# Shaping a nanobody to protein acetyllysine N-acetyltransferase

An acidic side chain marks this site on protein acetyllysine N-acetyltransferase: a glutamate in a loop, just before a cysteine and two glycines. The rest of the site took in a neighboring loop and parts of several strands and helices.

Target sequence: MQEWEKALAEAVRLLHNARYVVALVGAGLSQESGIPTFRGPGGLWTRYGEPPMDGYQRFLRDPRAYWEEQLRQETAGPRAELMQAIAQARPNPGHLALVDLERRGVLKCTITQNVDNLHREAGSQRLIEIHGNRTLLRCISCGLRLPRKEFVVREIPPHCPECGGIIKGDGVMFGEPIPKEWLEACYAETARCDCMLLIGTSGTVYPAAGFPQIVKMRGGSLIEFNPLETHLTPLCDVVVRASAAVALPRLVQMLSAEG

Starting nanobody: QVQLQESGGGLVQAGGSLRLSCAASGSTSNINLMGWYRQAPGKEREFVATITDDGITNYADSVKGRFTISRDNAKNTVYLQMNSLKPEDTAVYYCAVQRLLDIYRYKYKRYWGQGTQVTVSS

Computed backbone of the complex, before any changes:
Amino acid sequence: MQEWEKALAEAVRLLHNARYVVALVGAGLSQESGIPTFRGPGGLWTRYGEPPMDGYQRFLRDPRAYWEEQLRQETAGPRAELMQAIAQARPNPGHLALVDLERRGVLKCTITQNVDNLHREAGSQRLIEIHGNRTLLRCISCGLRLPRKEFVVREIPPHCPECGGIIKGDGVMFGEPIPKEWLEACYAETARCDCMLLIGTSGTVYPAAGFPQIVKMRGGSLIEFNPLETHLTPLCDVVVRASAAVALPRLVQMLSAEG
Amino acid sequence: QVQLQESGGGLVQAGGSLRLSCAASGSTSNINLMGWYRQAPGKEREFVATITDDGITNYADSVKGRFTISRDNAKNTVYLQMNSLKPEDTAVYYCAVQRLLDIYRYKYKRYWGQGTQVTVSS
Repeated sequence: MQEWEKALAEAVRLLHNARYVVALVGAGLSQESGIPTFRGPGGLWTRYGEPPMDGYQRFLRDPRAYWEEQLRQETAGPRAELMQAIAQARPNPGHLALVDLERRGVLKCTITQNVDNLHREAGSQRLIEIHGNRTLLRCISCGLRLPRKEFVVREIPPHCPECGGIIKGDGVMFGEPIPKEWLEACYAETARCDCMLLIGTSGTVYPAAGFPQIVKMRGGSLIEFNPLETHLTPLCDVVVRASAAVALPRLVQMLSAEG
Repeated sequence: QVQLQESGGGLVQAGGSLRLSCAASGSTSNINLMGWYRQAPGKEREFVATITDDGITNYADSVKGRFTISRDNAKNTVYLQMNSLKPEDTAVYYCAVQRLLDIYRYKYKRYWGQGTQVTVSS
């Protein structure tokens, strides 16, 4: 029996006693579906350069330039590469396992840092995309979100049909505040949570990196699913050193056998 | 179910002013956007001005500098101060509010008032 399979037995015991389980998901899960990472070897920002830290402020000053560049990059560059990968990707067994846990009533909510739409494609219902969804557009005033493929750009910059505000890609940019409704929902789910699954996340991007600390301070348990050590590992009660696409289906299997 | 009560419309001469008001009642939690829209005869309904719960405003180009939107969150009431009115401002003005129903599936619902007539004579 591999060491991570022994850790799964401990995870099953924690989940059996938990009343409100929330998952916090990062790029590690999406990477197993072929989505490029932003940072690290081979990452989009490593290969093309990082976006400016004041990117949102630059957008606000010149939304026309932002949109002209976005439209120019539809066939080449980091945006095109990411959108092509998203179009080709399919949910992996880790995404499907989270949907199964949700359907069983074990998992109450998924908070994902990923922007690839794969949780929605898999069928997750109680989902908060804290960094947005790259397949969507969003009005920066009223928060309307709509599929990019269903939106015809008739003027640059495009304006919201509901409120006249400016439309941008749904993804949260550097310097952009997370929409307050999304963040309030995340904190509400975190406050209810007595057991958090940390799936493919490094614990380095705030505010999401702070949610596990809140759970721990309130006496909750943390279960980490990551083949690599992270900044969150010292806080975790159980550490499963395997890919989420392998370990999460096995966890579901073990929960079914006991229950 | 949100109920909207508009007031303040009427007949005014060009260059004059009117103040519209609209109070929301019923299930008024999570109203993230309030606004005014108008429909002139033979035209599609168009946005006039909107204001978010944290005070971000947007105006149609045709009314910028002449109209001012404001809201009182405690009263769930939105106001439209219309100055320097022109005959082309003649329309039925509708109040609308947007309520967040389901953040997990990004579902919002829009509620509309009955409309109030604004007529600007030359």

All structures and changes in binding came from computation, not from experiment. Residues are numbered sequentially along each chain, not by an antibody scheme. Each design was made from the best one so far, called the template, and every mutation was in the nanobody.

## 1. Asn58Tyr

In CDR2, Asn58 hydrogen-bonded to the target's Ser141 and packed against Gly164. Of the template and the Asn58Tyr variant, the better predicted binder was the template.

Tyrosine only grazed Ser141, and a new contact between the nanobody's Tyr104 and the target's Leu127 did not compensate. The ring probably could not reproduce the hydrogen bond made by the short amide.

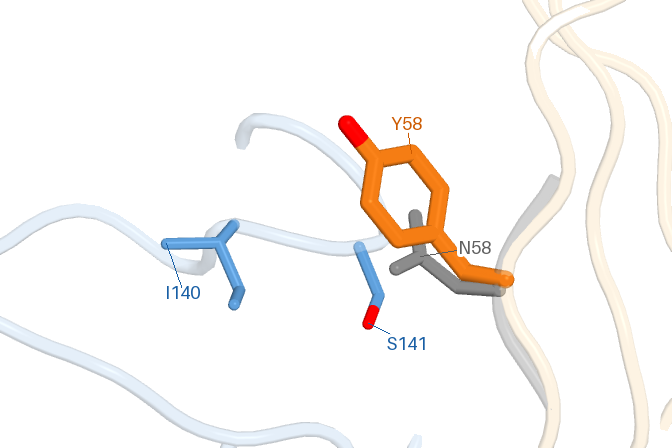
Asn58Tyr near Ile140 and Ser141, with the old side chain gray, the new one orange and target residues blue. The close-ups each come from a single predicted structure, whose polar contacts are dashed; the text goes by what most predictions agree on, which may be fewer bonds.

## 2. Thr50Asp

Thr50, in CDR2, lay against the target's Cys163 and hydrogen-bonded to its backbone. Against the template, Thr50Asp lost heavily on predicted affinity.

No reliable pose emerged. Aspartate lacks threonine's methyl group and hydroxyl donor, and it may have placed a poorly hydrated negative charge near the target's Glu162.

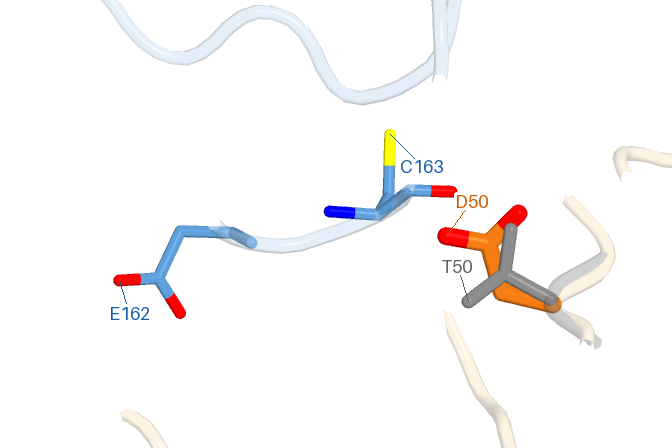
Thr50Asp beside the target's Glu162 and Cys163.

## 3. Asn32Pro, Asn58Tyr and Arg105His

Asn32, in CDR1, hydrogen-bonded to the backbone of the target's Cys142, while Asn58 met Ser141 and Gly164. Arg105, in CDR3, packed and hydrogen-bonded with the target's Gln125. The prediction was that these mutations greatly weakened binding.

The complex could not be modelled with confidence. Asn58Tyr alone had been less damaging, so a stiffening proline or a shorter histidine probably added to the cost.

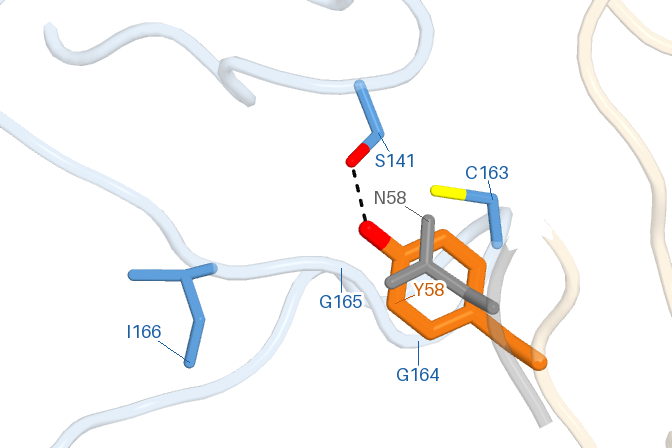
Asn58Tyr with the target's Ser141 and Cys163 through Ile166.

## 4. Asn58Leu

Here leucine replaced the amide that bonded to the target's Ser141 and rested on Gly164. Bearing Asn58Leu, the nanobody was predicted to bind less strongly.

Leucine merely brushed Ser141 and Cys163 through Gly165. The nanobody's Gln98 gained a hydrogen bond to the Cys142 backbone, but its Leu33 left Cys163. Both replacements at position 58 lost the Ser141 bond, suggesting a need for a compact polar group.

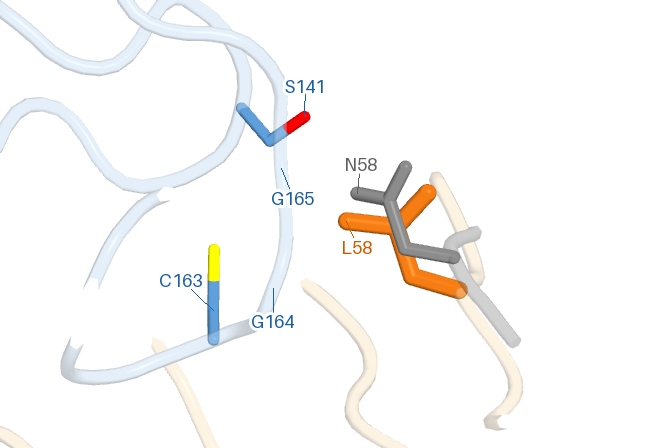
Asn58Leu near the target's Ser141, Cys163, Gly164 and Gly165.

## 5. Ile56Val, Arg105Leu and Tyr108Phe

Ile56 in CDR2 and Tyr108 in CDR3 lightly touched the target's Ser141 and Gly143, respectively, while Arg105 engaged Gln125. Together, the mutations weakened predicted binding.

Val56 made no lasting contact, Phe108 still skimmed Gly143, and Leu105 packed against Gln125 without a hydrogen bond. The nanobody's Gln98 bonded to the Cys142 backbone, but Leu33 lost Cys163 and Tyr106 lost the target's Leu136. The missing Gln125 bond was a plausible cause, though it was not isolated.

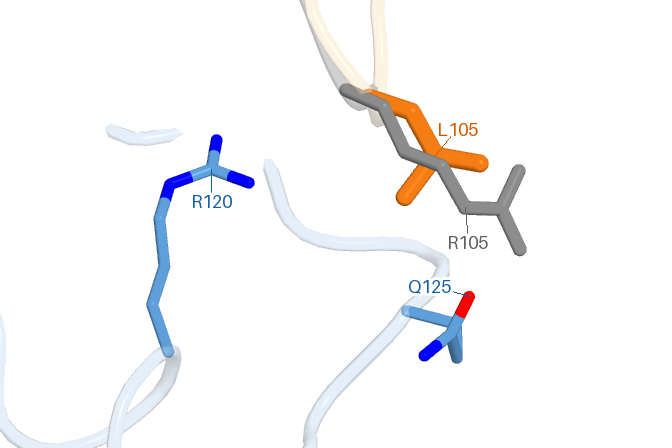
Arg105Leu near the target's Arg120 and Gln125.

## 6. Thr50Ala, Ile103Trp and Tyr104Gln

Thr50 held the target's Cys163, and Ile103, in CDR3, rested on the helical Glu181, Trp182 and Ala185. Tyr104 packed against the target's Cys109, Arg126, Ile128 and Glu189, hydrogen-bonding to Arg126 and Glu189 and, through its backbone, to Arg120. Of the two designs, the template was by far the better predicted binder.

The variant had no dependable pose. Losing a hydroxyl, crowding the helix or removing a well-seated ring could each have contributed.

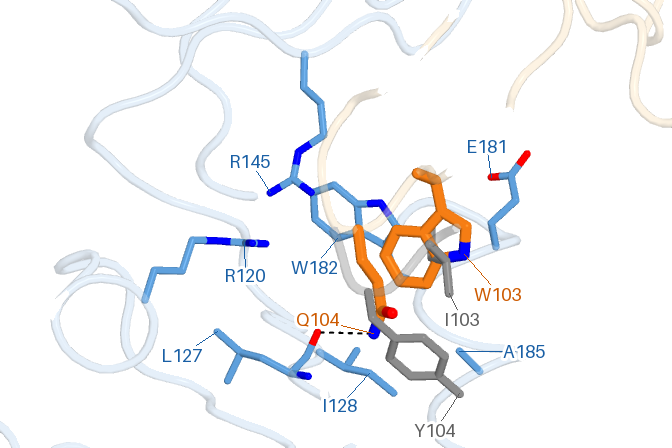
Ile103Trp and Tyr104Gln with the target's Arg120, Leu127, Ile128, Arg145, Glu181, Trp182 and Ala185.

## 7. Ile103Lys

Ile103 covered the target's Glu181, Trp182 and Ala185. Against the template, Ile103Lys lost by a wide margin on predicted affinity.

The model found no convincing placement. Although a nearby glutamate might seem to invite lysine, the tryptophan and alanine form a nonpolar patch that probably suited a branched hydrocarbon better.

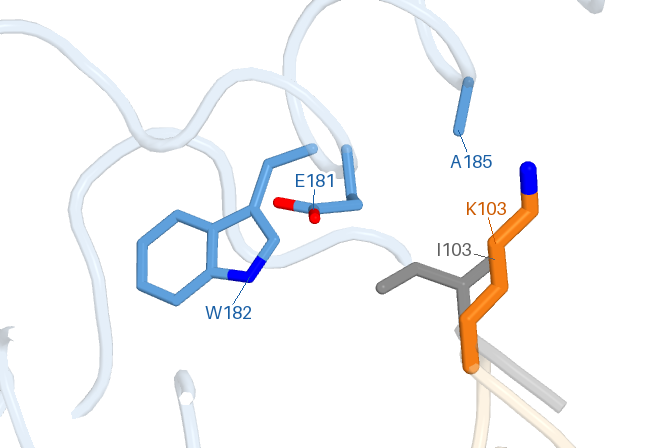
Ile103Lys beside the target's Glu181, Trp182 and Ala185.

## 8. Leu33Tyr, Tyr104Asp and Tyr106Gln

Leu33, in CDR1, packed against the target's Cys142 and Cys163. In CDR3, Tyr104 sat among the target's Cys109, Arg126, Ile128 and Glu189, and Tyr106 lay against Arg120, Leu136 and Arg145. The expectation from modelling was much weaker binding.

The pose was too uncertain to yield contacts. Removing both CDR3 rings probably sacrificed broad packing, and aspartate might have repelled Glu189, but the effects could not be separated.

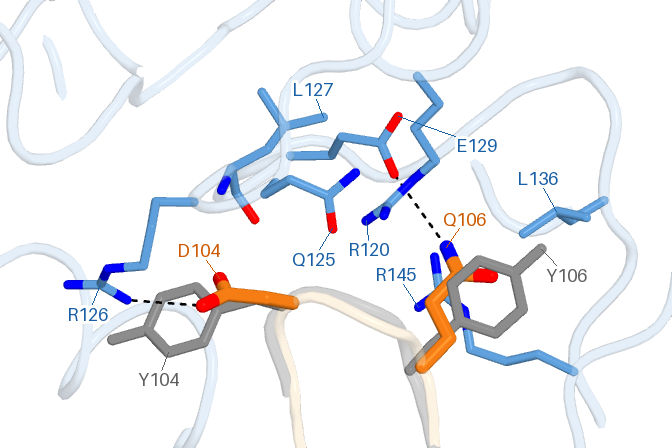
Tyr104Asp and Tyr106Gln with the target's Arg120, Gln125 through Leu127, Glu129, Leu136 and Arg145.

## 9. Asp54Gln

Asp54, in CDR2, had no consistent contact with the target. Bearing Asp54Gln, the nanobody was predicted to bind more strongly, and this design became the template.

Glutamine just reached the target's Lys180, while the nanobody's Asp53 lost its salt bridge to that lysine. These contacts did not explain the gain. Shedding a negative charge near the target's Glu181 may have helped.

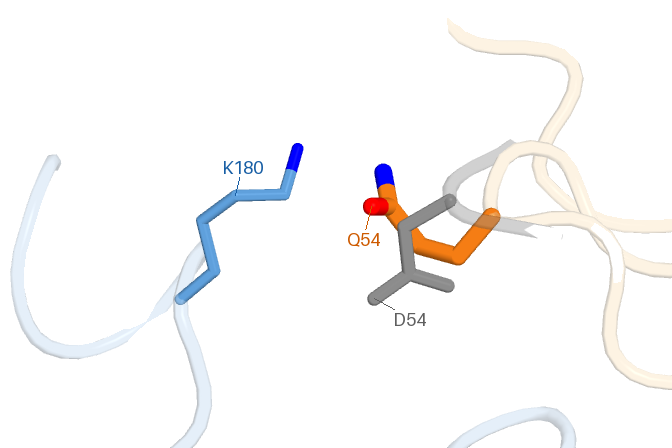
Asp54Gln near the target's Lys180.

## 10. Arg110Asn

Arg110, in CDR3, packed against the target's Glu162, formed a salt bridge with it and hydrogen-bonded to its backbone. Arg110Asn sharply weakened predicted binding.

No trustworthy pose remained. Short, neutral asparagine probably lacked both the reach and the charge to engage that glutamate.

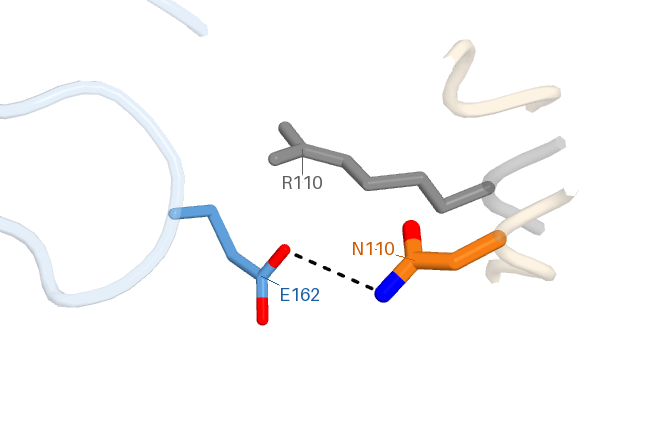
Arg110Asn near the target's Glu162.

## 11. Ile56Arg, Gln98Met and Arg110Lys

Ile56 grazed the target's Ser141, Gln98 in CDR3 grazed Cys142, and Arg110 paired with Glu162. Of the template and this variant, the better predicted binder was the variant, so all three mutations were carried forward.

Arg56 packed against Ser141, Met98 against the target's Leu144 and Glu162, and the nanobody's Thr52 against Cys142. Lys110 kept the packing and salt bridge with Glu162, though not the backbone bond. Longer side chains at 56 and 98 probably filled gaps while lysine preserved the charge, but no single mutation could be credited.

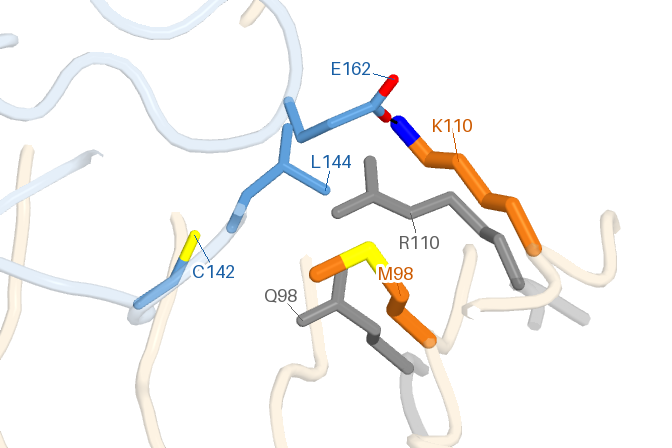
Gln98Met and Arg110Lys with the target's Cys142, Leu144 and Glu162.

## 12. Met98Arg

Met98 lay against the target's Leu144 and Glu162. Against the template, Met98Arg won on predicted affinity and became the new template.

Arginine packed against the target's Cys142, hydrogen-bonded to its backbone and formed a salt bridge with Glu162. Elsewhere, the nanobody's Tyr104 gained Leu127 and Tyr108 bonded to the Arg145 backbone, while Asn32 lost its Cys142 bond and Asn58 left Gly164. Arginine probably helped by matching methionine's reach while adding charge and hydrogen-bond donors, tying both target loops to one side chain.

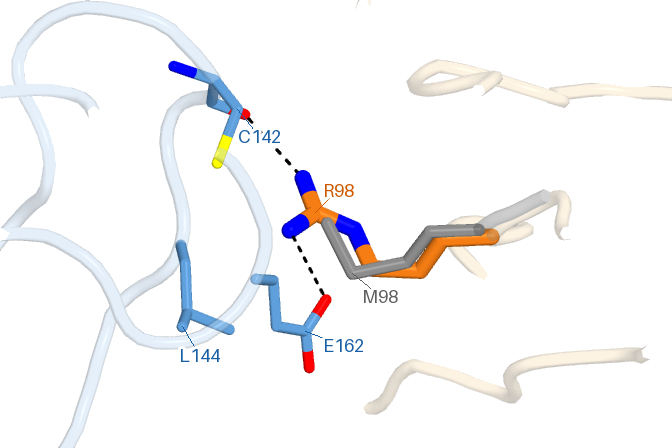
Met98Arg with the target's Cys142, Leu144 and Glu162.

## 13. Leu33Tyr

In this template, Leu33 packed against the target's Cys142, Glu162 and Cys163. The prediction was that Leu33Tyr weakened binding, so leucine stayed.

Tyrosine kept Cys142 and Glu162 and added a hydrogen bond to the latter, but lost Cys163. The nanobody's Thr52, Asn58 and Arg98 picked up packing with Ser141, Gly164 and Leu144, respectively. Leucine's fit across both cysteines may have mattered more than these additions.

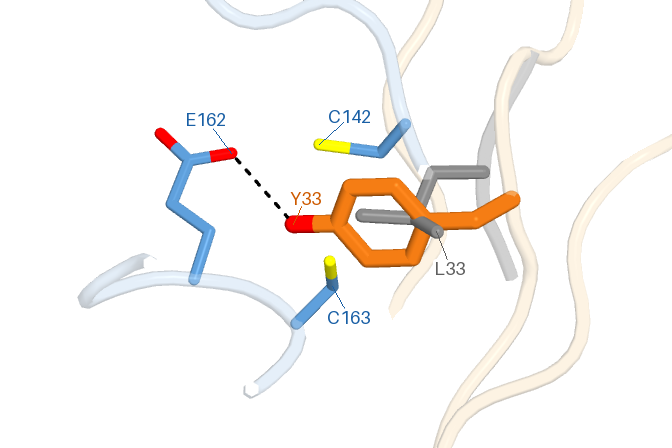
Leu33Tyr beside the target's Cys142, Glu162 and Cys163.

## 14. Gln54Gly, Arg56Ile and Tyr108Arg

Gln54 skimmed the target's Lys180 and Glu181, and Arg56 rested on Ser141. Tyr108 packed against the target's Leu144 and hydrogen-bonded to the backbones of Gly143 and Arg145. Bearing these mutations, the nanobody was predicted to bind about as strongly as before, and the template was retained.

Gly54 had no persistent contact, while Ile56 still packed against Ser141. Arg108 kept Leu144 but traded the backbone bonds for a salt bridge with Glu162. The nanobody's Tyr106 gained a hydrogen bond to Arg145, and Leu33 lost Glu162. The gains and losses may simply have cancelled.

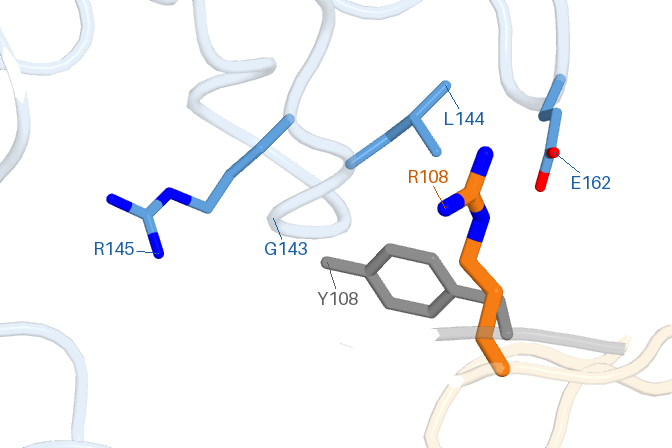
Tyr108Arg with the target's Gly143, Leu144, Arg145 and Glu162.

## What the target wants

Design 12 was the best overall, carrying Asp54Gln, Ile56Arg, Gln98Arg and Arg110Lys. Its interface was modelled confidently, and its predicted binding far exceeded that of the start.

Final nanobody: QVQLQESGGGLVQAGGSLRLSCAASGSTSNINLMGWYRQAPGKEREFVATITDQGRTNYADSVKGRFTISRDNAKNTVYLQMNSLKPEDTAVYYCAVRRLLDIYRYKYKKYWGQGTQVTVSS

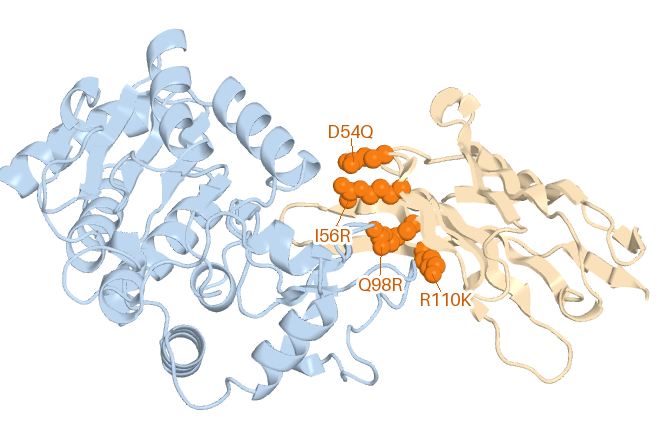
The final complex, with the target pale blue, the nanobody pale orange and side chains that differ from the start as orange spheres.

At the target's cysteine loops, the predictions favored a long, positive side chain facing Glu162, best shown by the nanobody's Arg98. Position 110 tolerated lysine but not asparagine, although Lys110 was not among the final contacts. Around the cysteines, the preferred residues were compact: nonpolar Leu33, and polar Thr50 and Asn58 bonding to the Cys163 backbone and Ser141. The framework's Tyr37 and Phe47 also held this region but were never varied.

Across the helix and strands, the predictions favored nonpolar Ile103 against the target's Trp182. They also supported keeping the nanobody's Tyr104, Arg105 and Tyr106, which met the target's Arg126, Gln125 and Arg145, though these were only changed in combinations. Positions 54, 56 and 108 appeared more forgiving.

The predictions argued against aspartate at 50 or 54, lysine at 103, tyrosine at 33, and bulky or greasy replacements at 58.